Biochemist: The target is a cupin superfamily barrel domain protein from Negativicutes: MSVFPEIIRHIPQRDYGIEGLTVRVDHTSTGTVYFVSAEKEVHFPEHAHAEQWTIVVSGKCLLTMDGATRTYQQGDTYVIPGNKKHQITLCAGYAEVDYVDDPCDGEA

The starting binder is an antibody Fv, numbered sequentially along each chain: VH: EVTLKESGPALVKPTQTLTLTCTFSGFSLNKSYVALGWIRQPPGKALEWLANIESDVLKSYNPSLKNRLTISKDTSKNQVVLTMTNMDPVDTATYYCARIYKFNIDVWGQGTMVTVSS VL: DIQMTQSPSSLSASVGDRVTITCLASEDIYNFLAWYQQKPGKAPKLLIYAADNLESGVPSRFSGSGSGTDYTLTISSLQPEDFATYYCQQYQISSGTFGGGTKVEIK

How does it sit?

Structural biologist: Every structure and binding change here is computed by a prediction model rather than measured. Heavy-chain Phe103 rests against target Pro12, Arg14, Val25 and His27, while heavy-chain Glu54 forms a salt bridge with target Arg14 and a hydrogen bond with Tyr16. CDR-H1 reaches the loop around target Asp102, and the light chain lies along target His10, Pro12 and Gln13. This design is the current lead until a variant beats it.

Biochemist: Is heavy-chain serine 60 to phenylalanine an upgrade?

Structural biologist: No, a large predicted downgrade. This CDR-H2 serine only grazes target Asp15. A bulky ring may not fit there, but the variant cannot be placed reliably enough to tell.

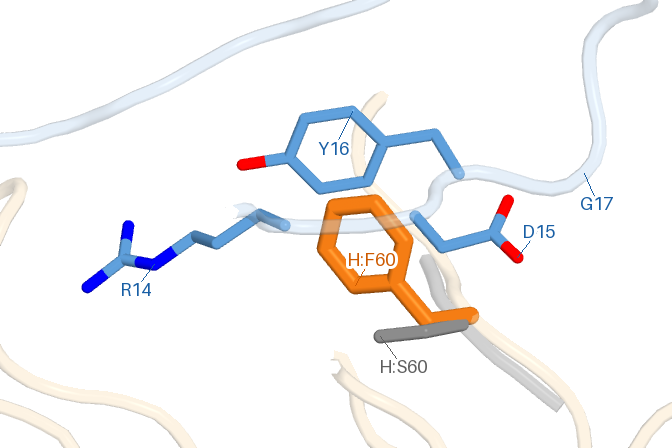
Heavy-chain serine 60 to phenylalanine, overlaid on the earlier pose near target Asp15 and Tyr16, with the old side chain gray, the new one orange and target residues blue. Here and below, any dashes link polar atoms that lie close in one sampled model; the description keeps to bonds found in a majority of the models.

Biochemist: Does heavy-chain glutamate 54 to aspartate, with heavy-chain phenylalanine 103 to leucine, strengthen binding?

Structural biologist: No, predicted binding gets weaker. The shorter aspartate keeps the salt bridge to target Arg14 but loses Tyr16. Leucine retains target Pro12 while giving up Arg14, Val25 and His27. Both mutations reduce reach, and either could be responsible.

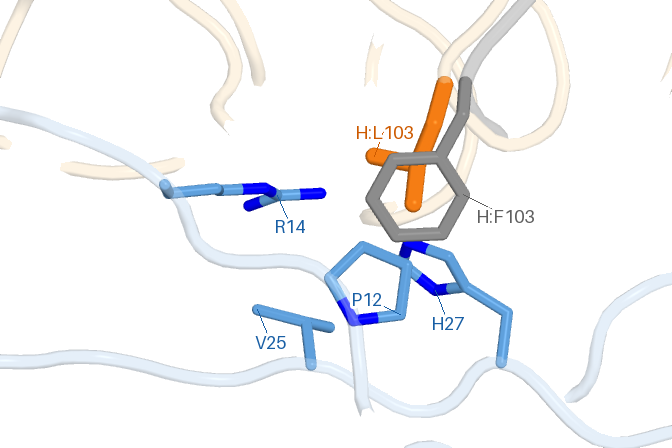
Heavy-chain phenylalanine 103 to leucine, with target Pro12, Arg14, Val25 and His27.

Biochemist: Up, down, or flat: binding after heavy-chain tyrosine 101 to isoleucine and light-chain glutamine 92 to serine?

Structural biologist: Down, in the prediction. The CDR-H3 tyrosine hydrogen-bonds to the backbone of target Asp105, whereas isoleucine finds no lasting contact. The antibody also docks differently, with the backbone of light-chain residue 92 pairing with target Glu46 instead of Gln13. The two mutations' effects cannot be separated.

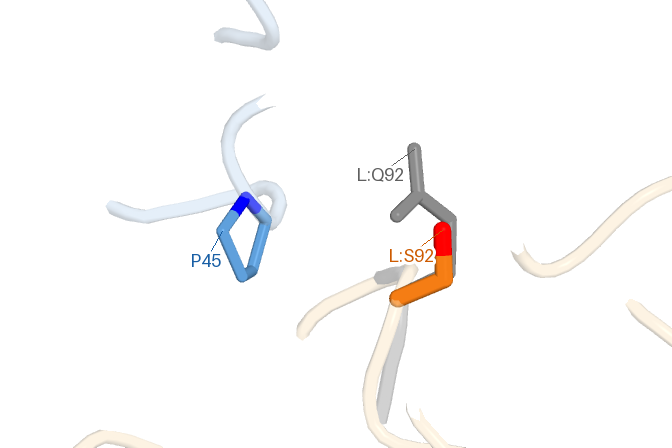
Light-chain glutamine 92 to serine near target Pro45, with the old binder overlaid on the new pose.

Biochemist: Would I regret ordering heavy-chain serine 60 to arginine with light-chain isoleucine 93 to valine?

Structural biologist: Probably; modelled binding gets worse. The original residues only brush target Asp15 and Gln13, respectively. In the variant's different pose, the valine skims target Glu46 and the arginine lies against target Lys85, where like charges may repel.

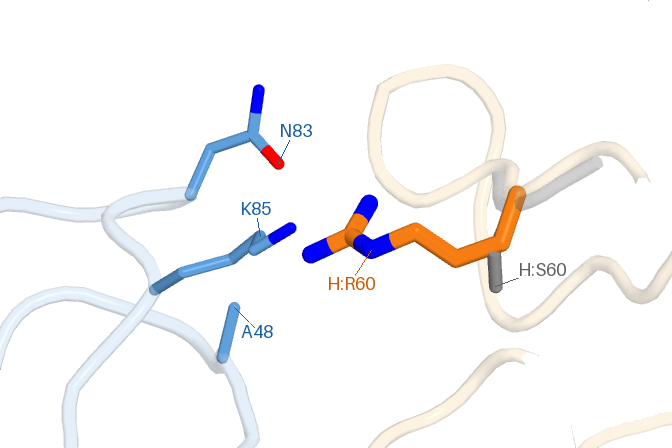
Heavy-chain serine 60 to arginine near target Asn83 and Lys85, with the old binder overlaid on the new pose.

Biochemist: Verdict on heavy-chain lysine 102 to histidine?

Structural biologist: Detrimental, as modelled. Both side chains rest against target His27 and Cys104, but the pose shifts and this residue's backbone hydrogen bond to target Arg14 disappears. A stiff ring may seat CDR-H3 less well than a flexible lysine.

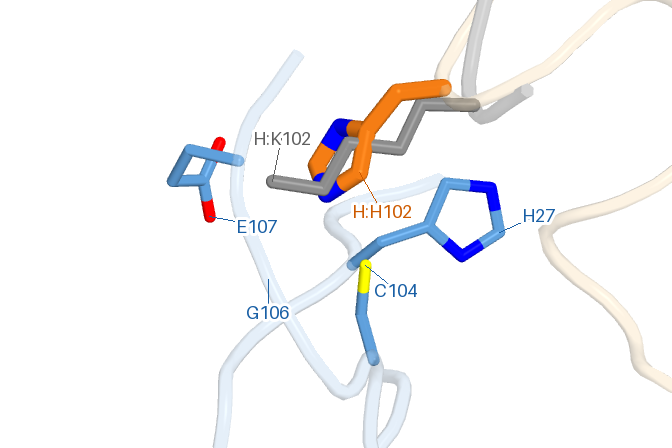
Heavy-chain lysine 102 to histidine, with target His27 and Cys104.

Biochemist: Can heavy-chain serine 32 to asparagine be regarded as beneficial for engaging the target?

Structural biologist: No, it is predicted to be detrimental. This CDR-H1 hydroxyl hydrogen-bonds to target Thr32 and Asp102. Asparagine loses those bonds, though it keeps a backbone bond to target Asp102 and adds bonds to Tyr34 and Arg14. The new partners apparently don't compensate for the small hydroxyl's fit.

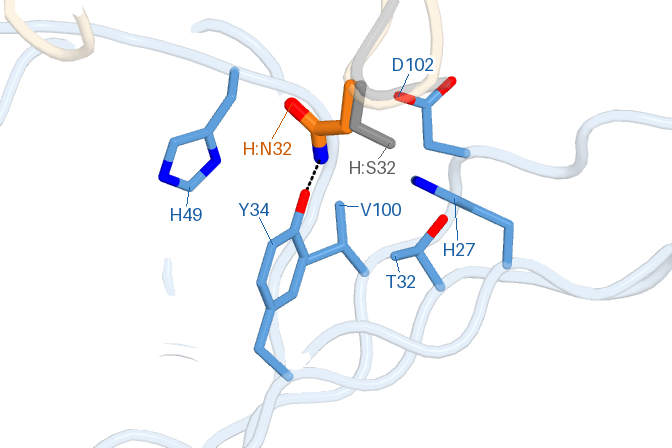
Heavy-chain serine 32 to asparagine, with target Thr32, Tyr34 and Asp102.

Biochemist: Is heavy-chain glutamate 54 to tyrosine an upgrade?

Structural biologist: No, a severe downgrade in predicted binding, with no dependable pose. Glutamate complements the positive charge of target Arg14 and bonds to Tyr16. A large neutral ring plausibly disrupts that arrangement.

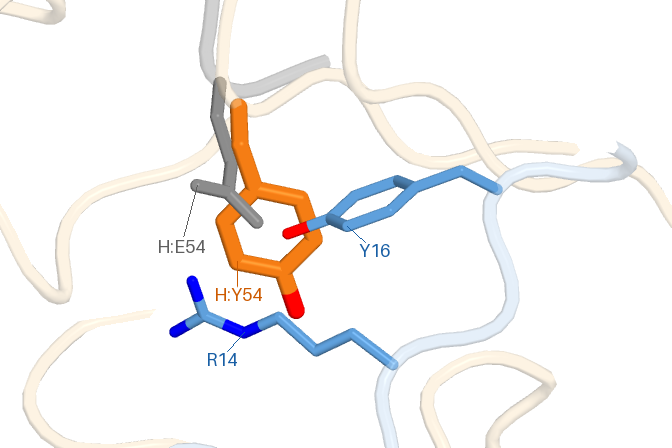
Heavy-chain glutamate 54 to tyrosine, overlaid on the earlier pose beside target Arg14 and Tyr16.

Biochemist: Does light-chain isoleucine 93 to valine alone strengthen binding?

Structural biologist: No, computed binding stays about the same, so the current lead stands. Either CDR-L3 residue merely brushes target Gln13, and valine also skims Asp15. Heavy-chain Tyr33 gains a hydrogen bond to the backbone of target Pro103, without evident benefit. This points to heavy-chain Arg60 as the likelier problem in the earlier pair.

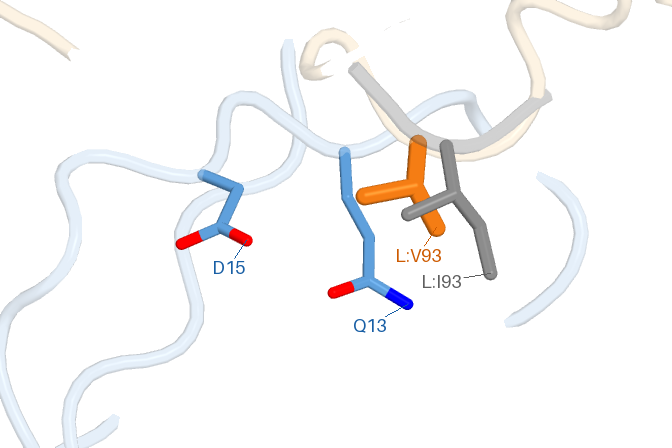
Light-chain isoleucine 93 to valine, with target Gln13 and Asp15.

Biochemist: Up, down, or flat after heavy-chain tyrosine 33 to alanine and heavy-chain lysine 59 to valine?

Structural biologist: Flat, by prediction. Alanine keeps target His27 but sheds the ring's contacts with Asp102, Pro103 and Cys104. Heavy-chain residue 59 stays on the fringe near target Tyr16. Either the ring contributes less than its footprint suggests, or the valine offsets its loss.

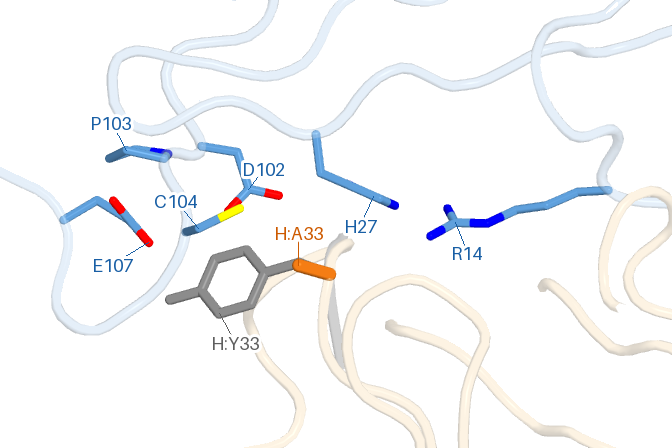
Heavy-chain tyrosine 33 to alanine, with target His27, Asp102, Pro103 and Cys104.

Biochemist: Would I regret ordering heavy-chain valine 57 to isoleucine with light-chain isoleucine 93 to threonine?

Structural biologist: Probably; binding is expected to worsen. In CDR-H2, the longer isoleucine adds target Phe44 to valine's contacts with Pro45 and His47. Threonine, like its predecessor, hardly reaches target Gln13. These contacts don't explain the decline.

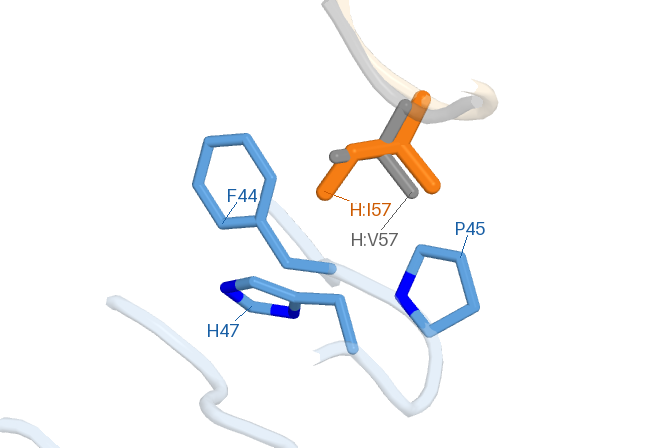
Heavy-chain valine 57 to isoleucine, with target Phe44, Pro45 and His47.

Biochemist: Verdict on light-chain phenylalanine 32 to methionine?

Structural biologist: Beneficial in the prediction, and this becomes the current lead. Both CDR-L1 side chains lie against target Pro12. Flexible methionine may fit the proline ring better, though the unchanged contact doesn't establish why.

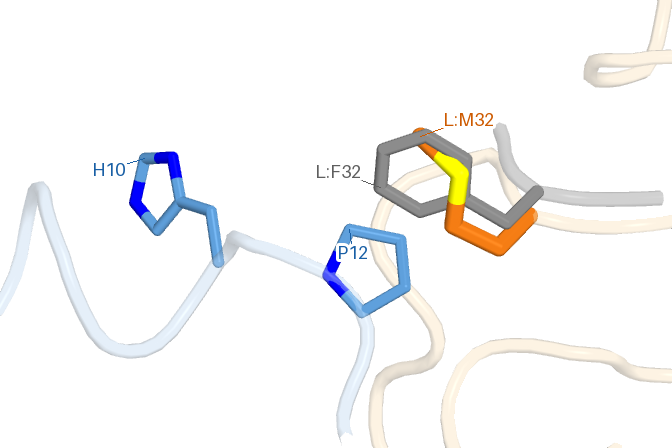
Light-chain phenylalanine 32 to methionine, with target His10 and Pro12.

Biochemist: Can adding heavy-chain isoleucine 105 to leucine be regarded as beneficial?

Structural biologist: Yes, predicted binding improves, and it joins light-chain Met32 in the current lead. Neither CDR-H3 residue consistently touches the target, and heavy-chain Glu54 loses its packing against target Arg14. The contacts don't explain the gain; an indirect effect on loop shape is possible.

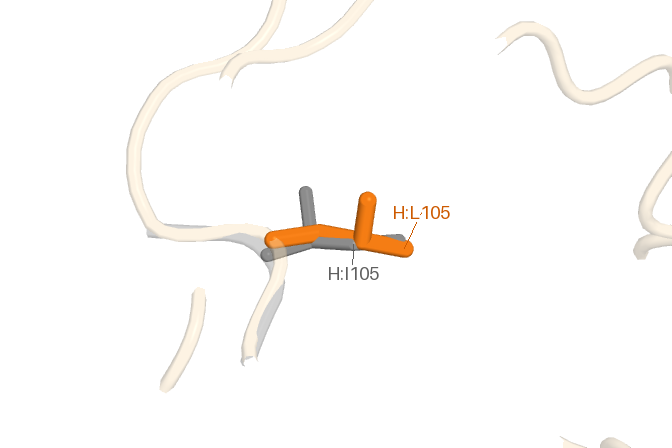
Heavy-chain isoleucine 105 to leucine, with no target residue near enough to show.

Biochemist: Is heavy-chain glutamate 54 to lysine an upgrade?

Structural biologist: No, a steep predicted downgrade. The salt bridge to target Arg14 gives way to neighbouring positive charges, which probably repel, and the hydrogen bond to Tyr16 goes. Losses spread further, including heavy-chain Tyr33's contact with target Asp102.

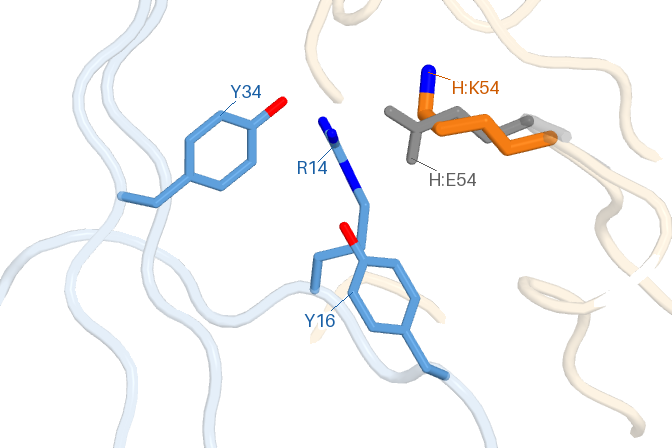
Heavy-chain glutamate 54 to lysine, with target Arg14, Tyr16 and Tyr34.

Biochemist: Does heavy-chain valine 57 to methionine, with light-chain serine 94 to tryptophan, strengthen binding?

Structural biologist: No, modelled binding gets far weaker. In the current lead, the serine hydrogen-bonds to the backbones of target Gln13 and Asp15 and nestles against Arg14. The variant docks differently, with tryptophan on target His47 and methionine away from Pro45 and His47, grazing Asn83. Extra bulk at either position could displace it.

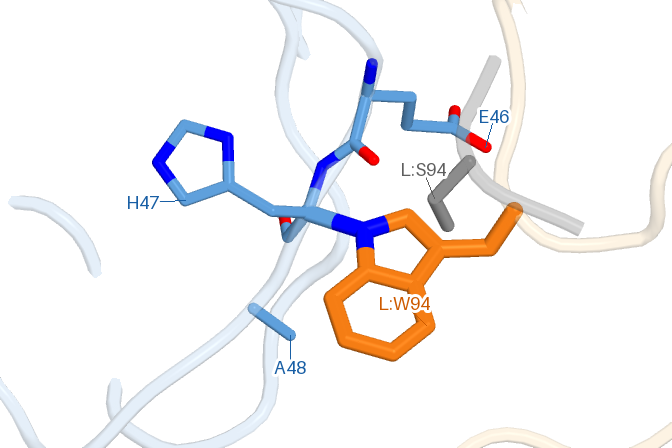
Light-chain serine 94 to tryptophan near target Glu46 and His47, with the old binder overlaid on the new pose.

Biochemist: Up, down, or flat after heavy-chain leucine 58 to isoleucine?

Structural biologist: Flat, as computed, so leucine stays. Both isomers cover target Tyr16. Changes elsewhere may cancel: for example, heavy-chain Ser60 settles against target Asp15, while heavy-chain Glu54 loses its hydrogen bond to target Tyr16.

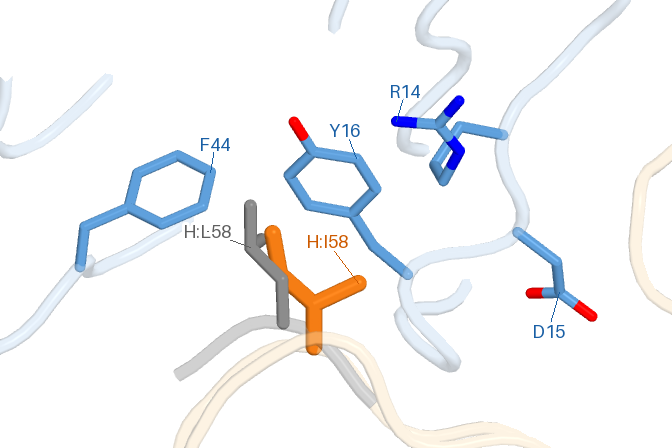
Heavy-chain leucine 58 to isoleucine, with target Asp15, Tyr16 and Phe44.

Biochemist: Is light-chain tyrosine 30 to arginine something I'd regret ordering?

Structural biologist: Probably; predicted binding gets worse. Arginine keeps the packing against target His10 and adds a hydrogen bond to it, so the contacts don't account for the loss. Perhaps an aromatic ring suits that histidine better than a flexible, charged chain.

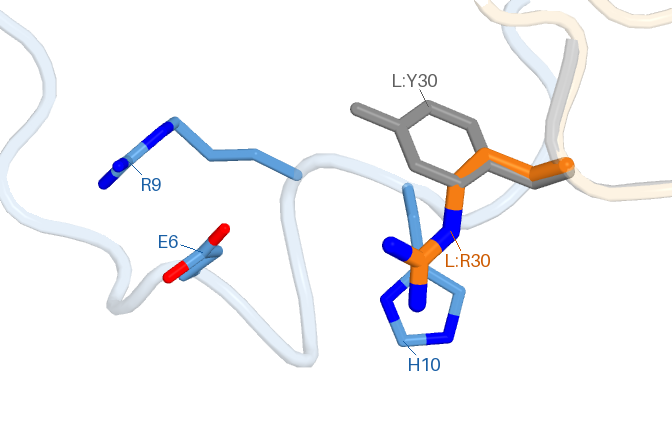
Light-chain tyrosine 30 to arginine, with target Glu6, Arg9 and His10.

Biochemist: Verdict on heavy-chain valine 57 to isoleucine with light-chain isoleucine 93 to histidine?

Structural biologist: Beneficial, as modelled, and both enter the current lead. Heavy-chain Ile57 again adds target Phe44, while histidine turns a glancing contact with target Gln13 into packing and a hydrogen bond. Target Arg14 gains a bond to the backbone of light-chain Tyr91, but loses its salt bridge with heavy-chain Glu54 and its bond to the backbone of heavy-chain Lys102. The contrast with threonine suggests histidine helps, but the background differs too, so neither mutation earns sole credit.

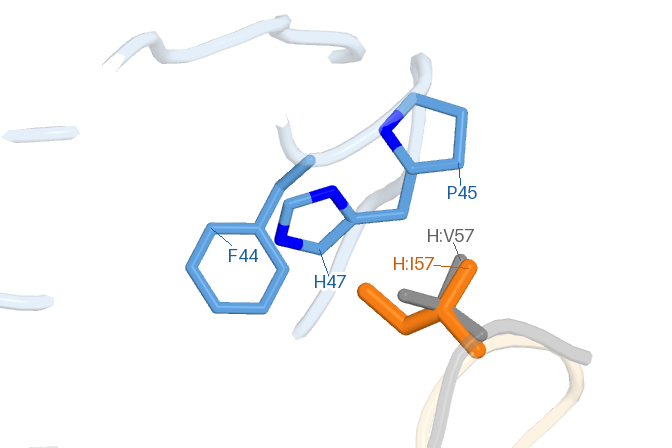
Heavy-chain valine 57 to isoleucine, beside target Phe44, Pro45 and His47.

Biochemist: Can light-chain serine 94 to alanine be regarded as beneficial?

Structural biologist: No, it is predicted to be strongly detrimental. Alanine touches target Asp15 but loses the hydrogen bonds to the Gln13 and Asp15 backbones. Heavy-chain Phe103 also slips off target Arg14 and Val25, and the returning salt bridge from heavy-chain Glu54 brings no rescue. The hydroxyl probably helps align CDR-L3 with this target loop.

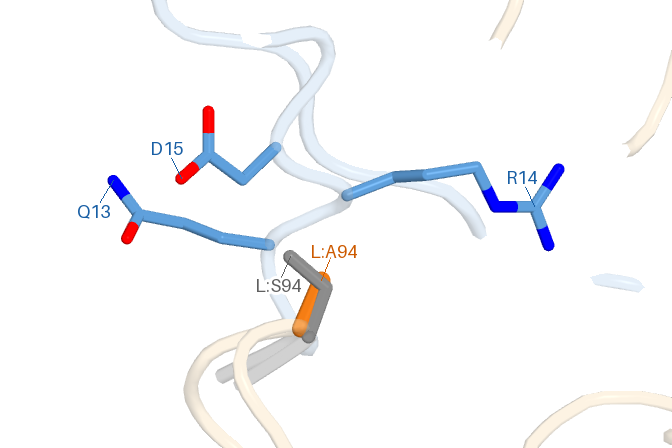
Light-chain serine 94 to alanine, with target Gln13, Arg14 and Asp15.

Biochemist: Which design ranks best overall?

Structural biologist: The one carrying heavy-chain Ile57 and Leu105 with light-chain Met32 and His93, predicted to bind far better than the start: VH: EVTLKESGPALVKPTQTLTLTCTFSGFSLNKSYVALGWIRQPPGKALEWLANIESDILKSYNPSLKNRLTISKDTSKNQVVLTMTNMDPVDTATYYCARIYKFNLDVWGQGTMVTVSS VL: DIQMTQSPSSLSASVGDRVTITCLASEDIYNMLAWYQQKPGKAPKLLIYAADNLESGVPSRFSGSGSGTDYTLTISSLQPEDFATYYCQQYQHSSGTFGGGTKVEIK

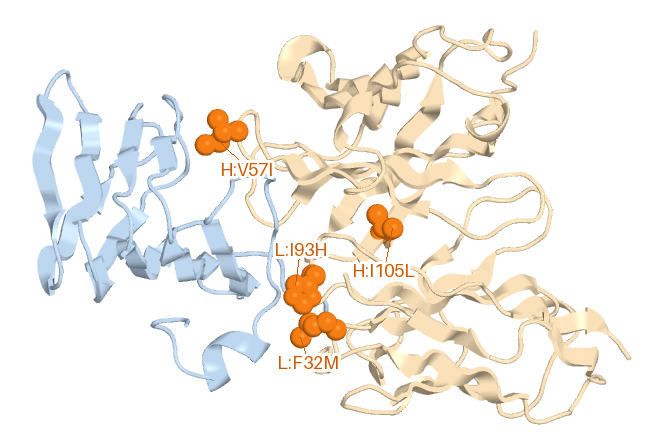
The final complex, with the target pale blue, the binder pale orange and side chains that differ from the start as orange spheres.

Biochemist: What does this target want from a binder?

Structural biologist: The predictions favor a close fit along target His10 to Tyr16: a small hydroxyl at light-chain 94, glutamate at heavy-chain 54, methionine at light-chain 32, tyrosine at light-chain 30 and probably an aromatic ring at heavy-chain 103. Glutamate's reach to target Tyr16 may matter alongside its charge, since the best design lacks the salt bridge. Around target His27 and Asp102, they favor small, polar heavy-chain Ser32 and flexible heavy-chain Lys102. They also favor heavy-chain Leu105 behind the interface, and hydrophobic heavy-chain Ile57 when paired with hydrogen-bonding light-chain His93.

They argue against bulk at heavy-chain 60, an aromatic or positive side chain at heavy-chain 54, and removing the hydroxyl at light-chain 94. Extra contacts alone are no assurance of better predicted binding.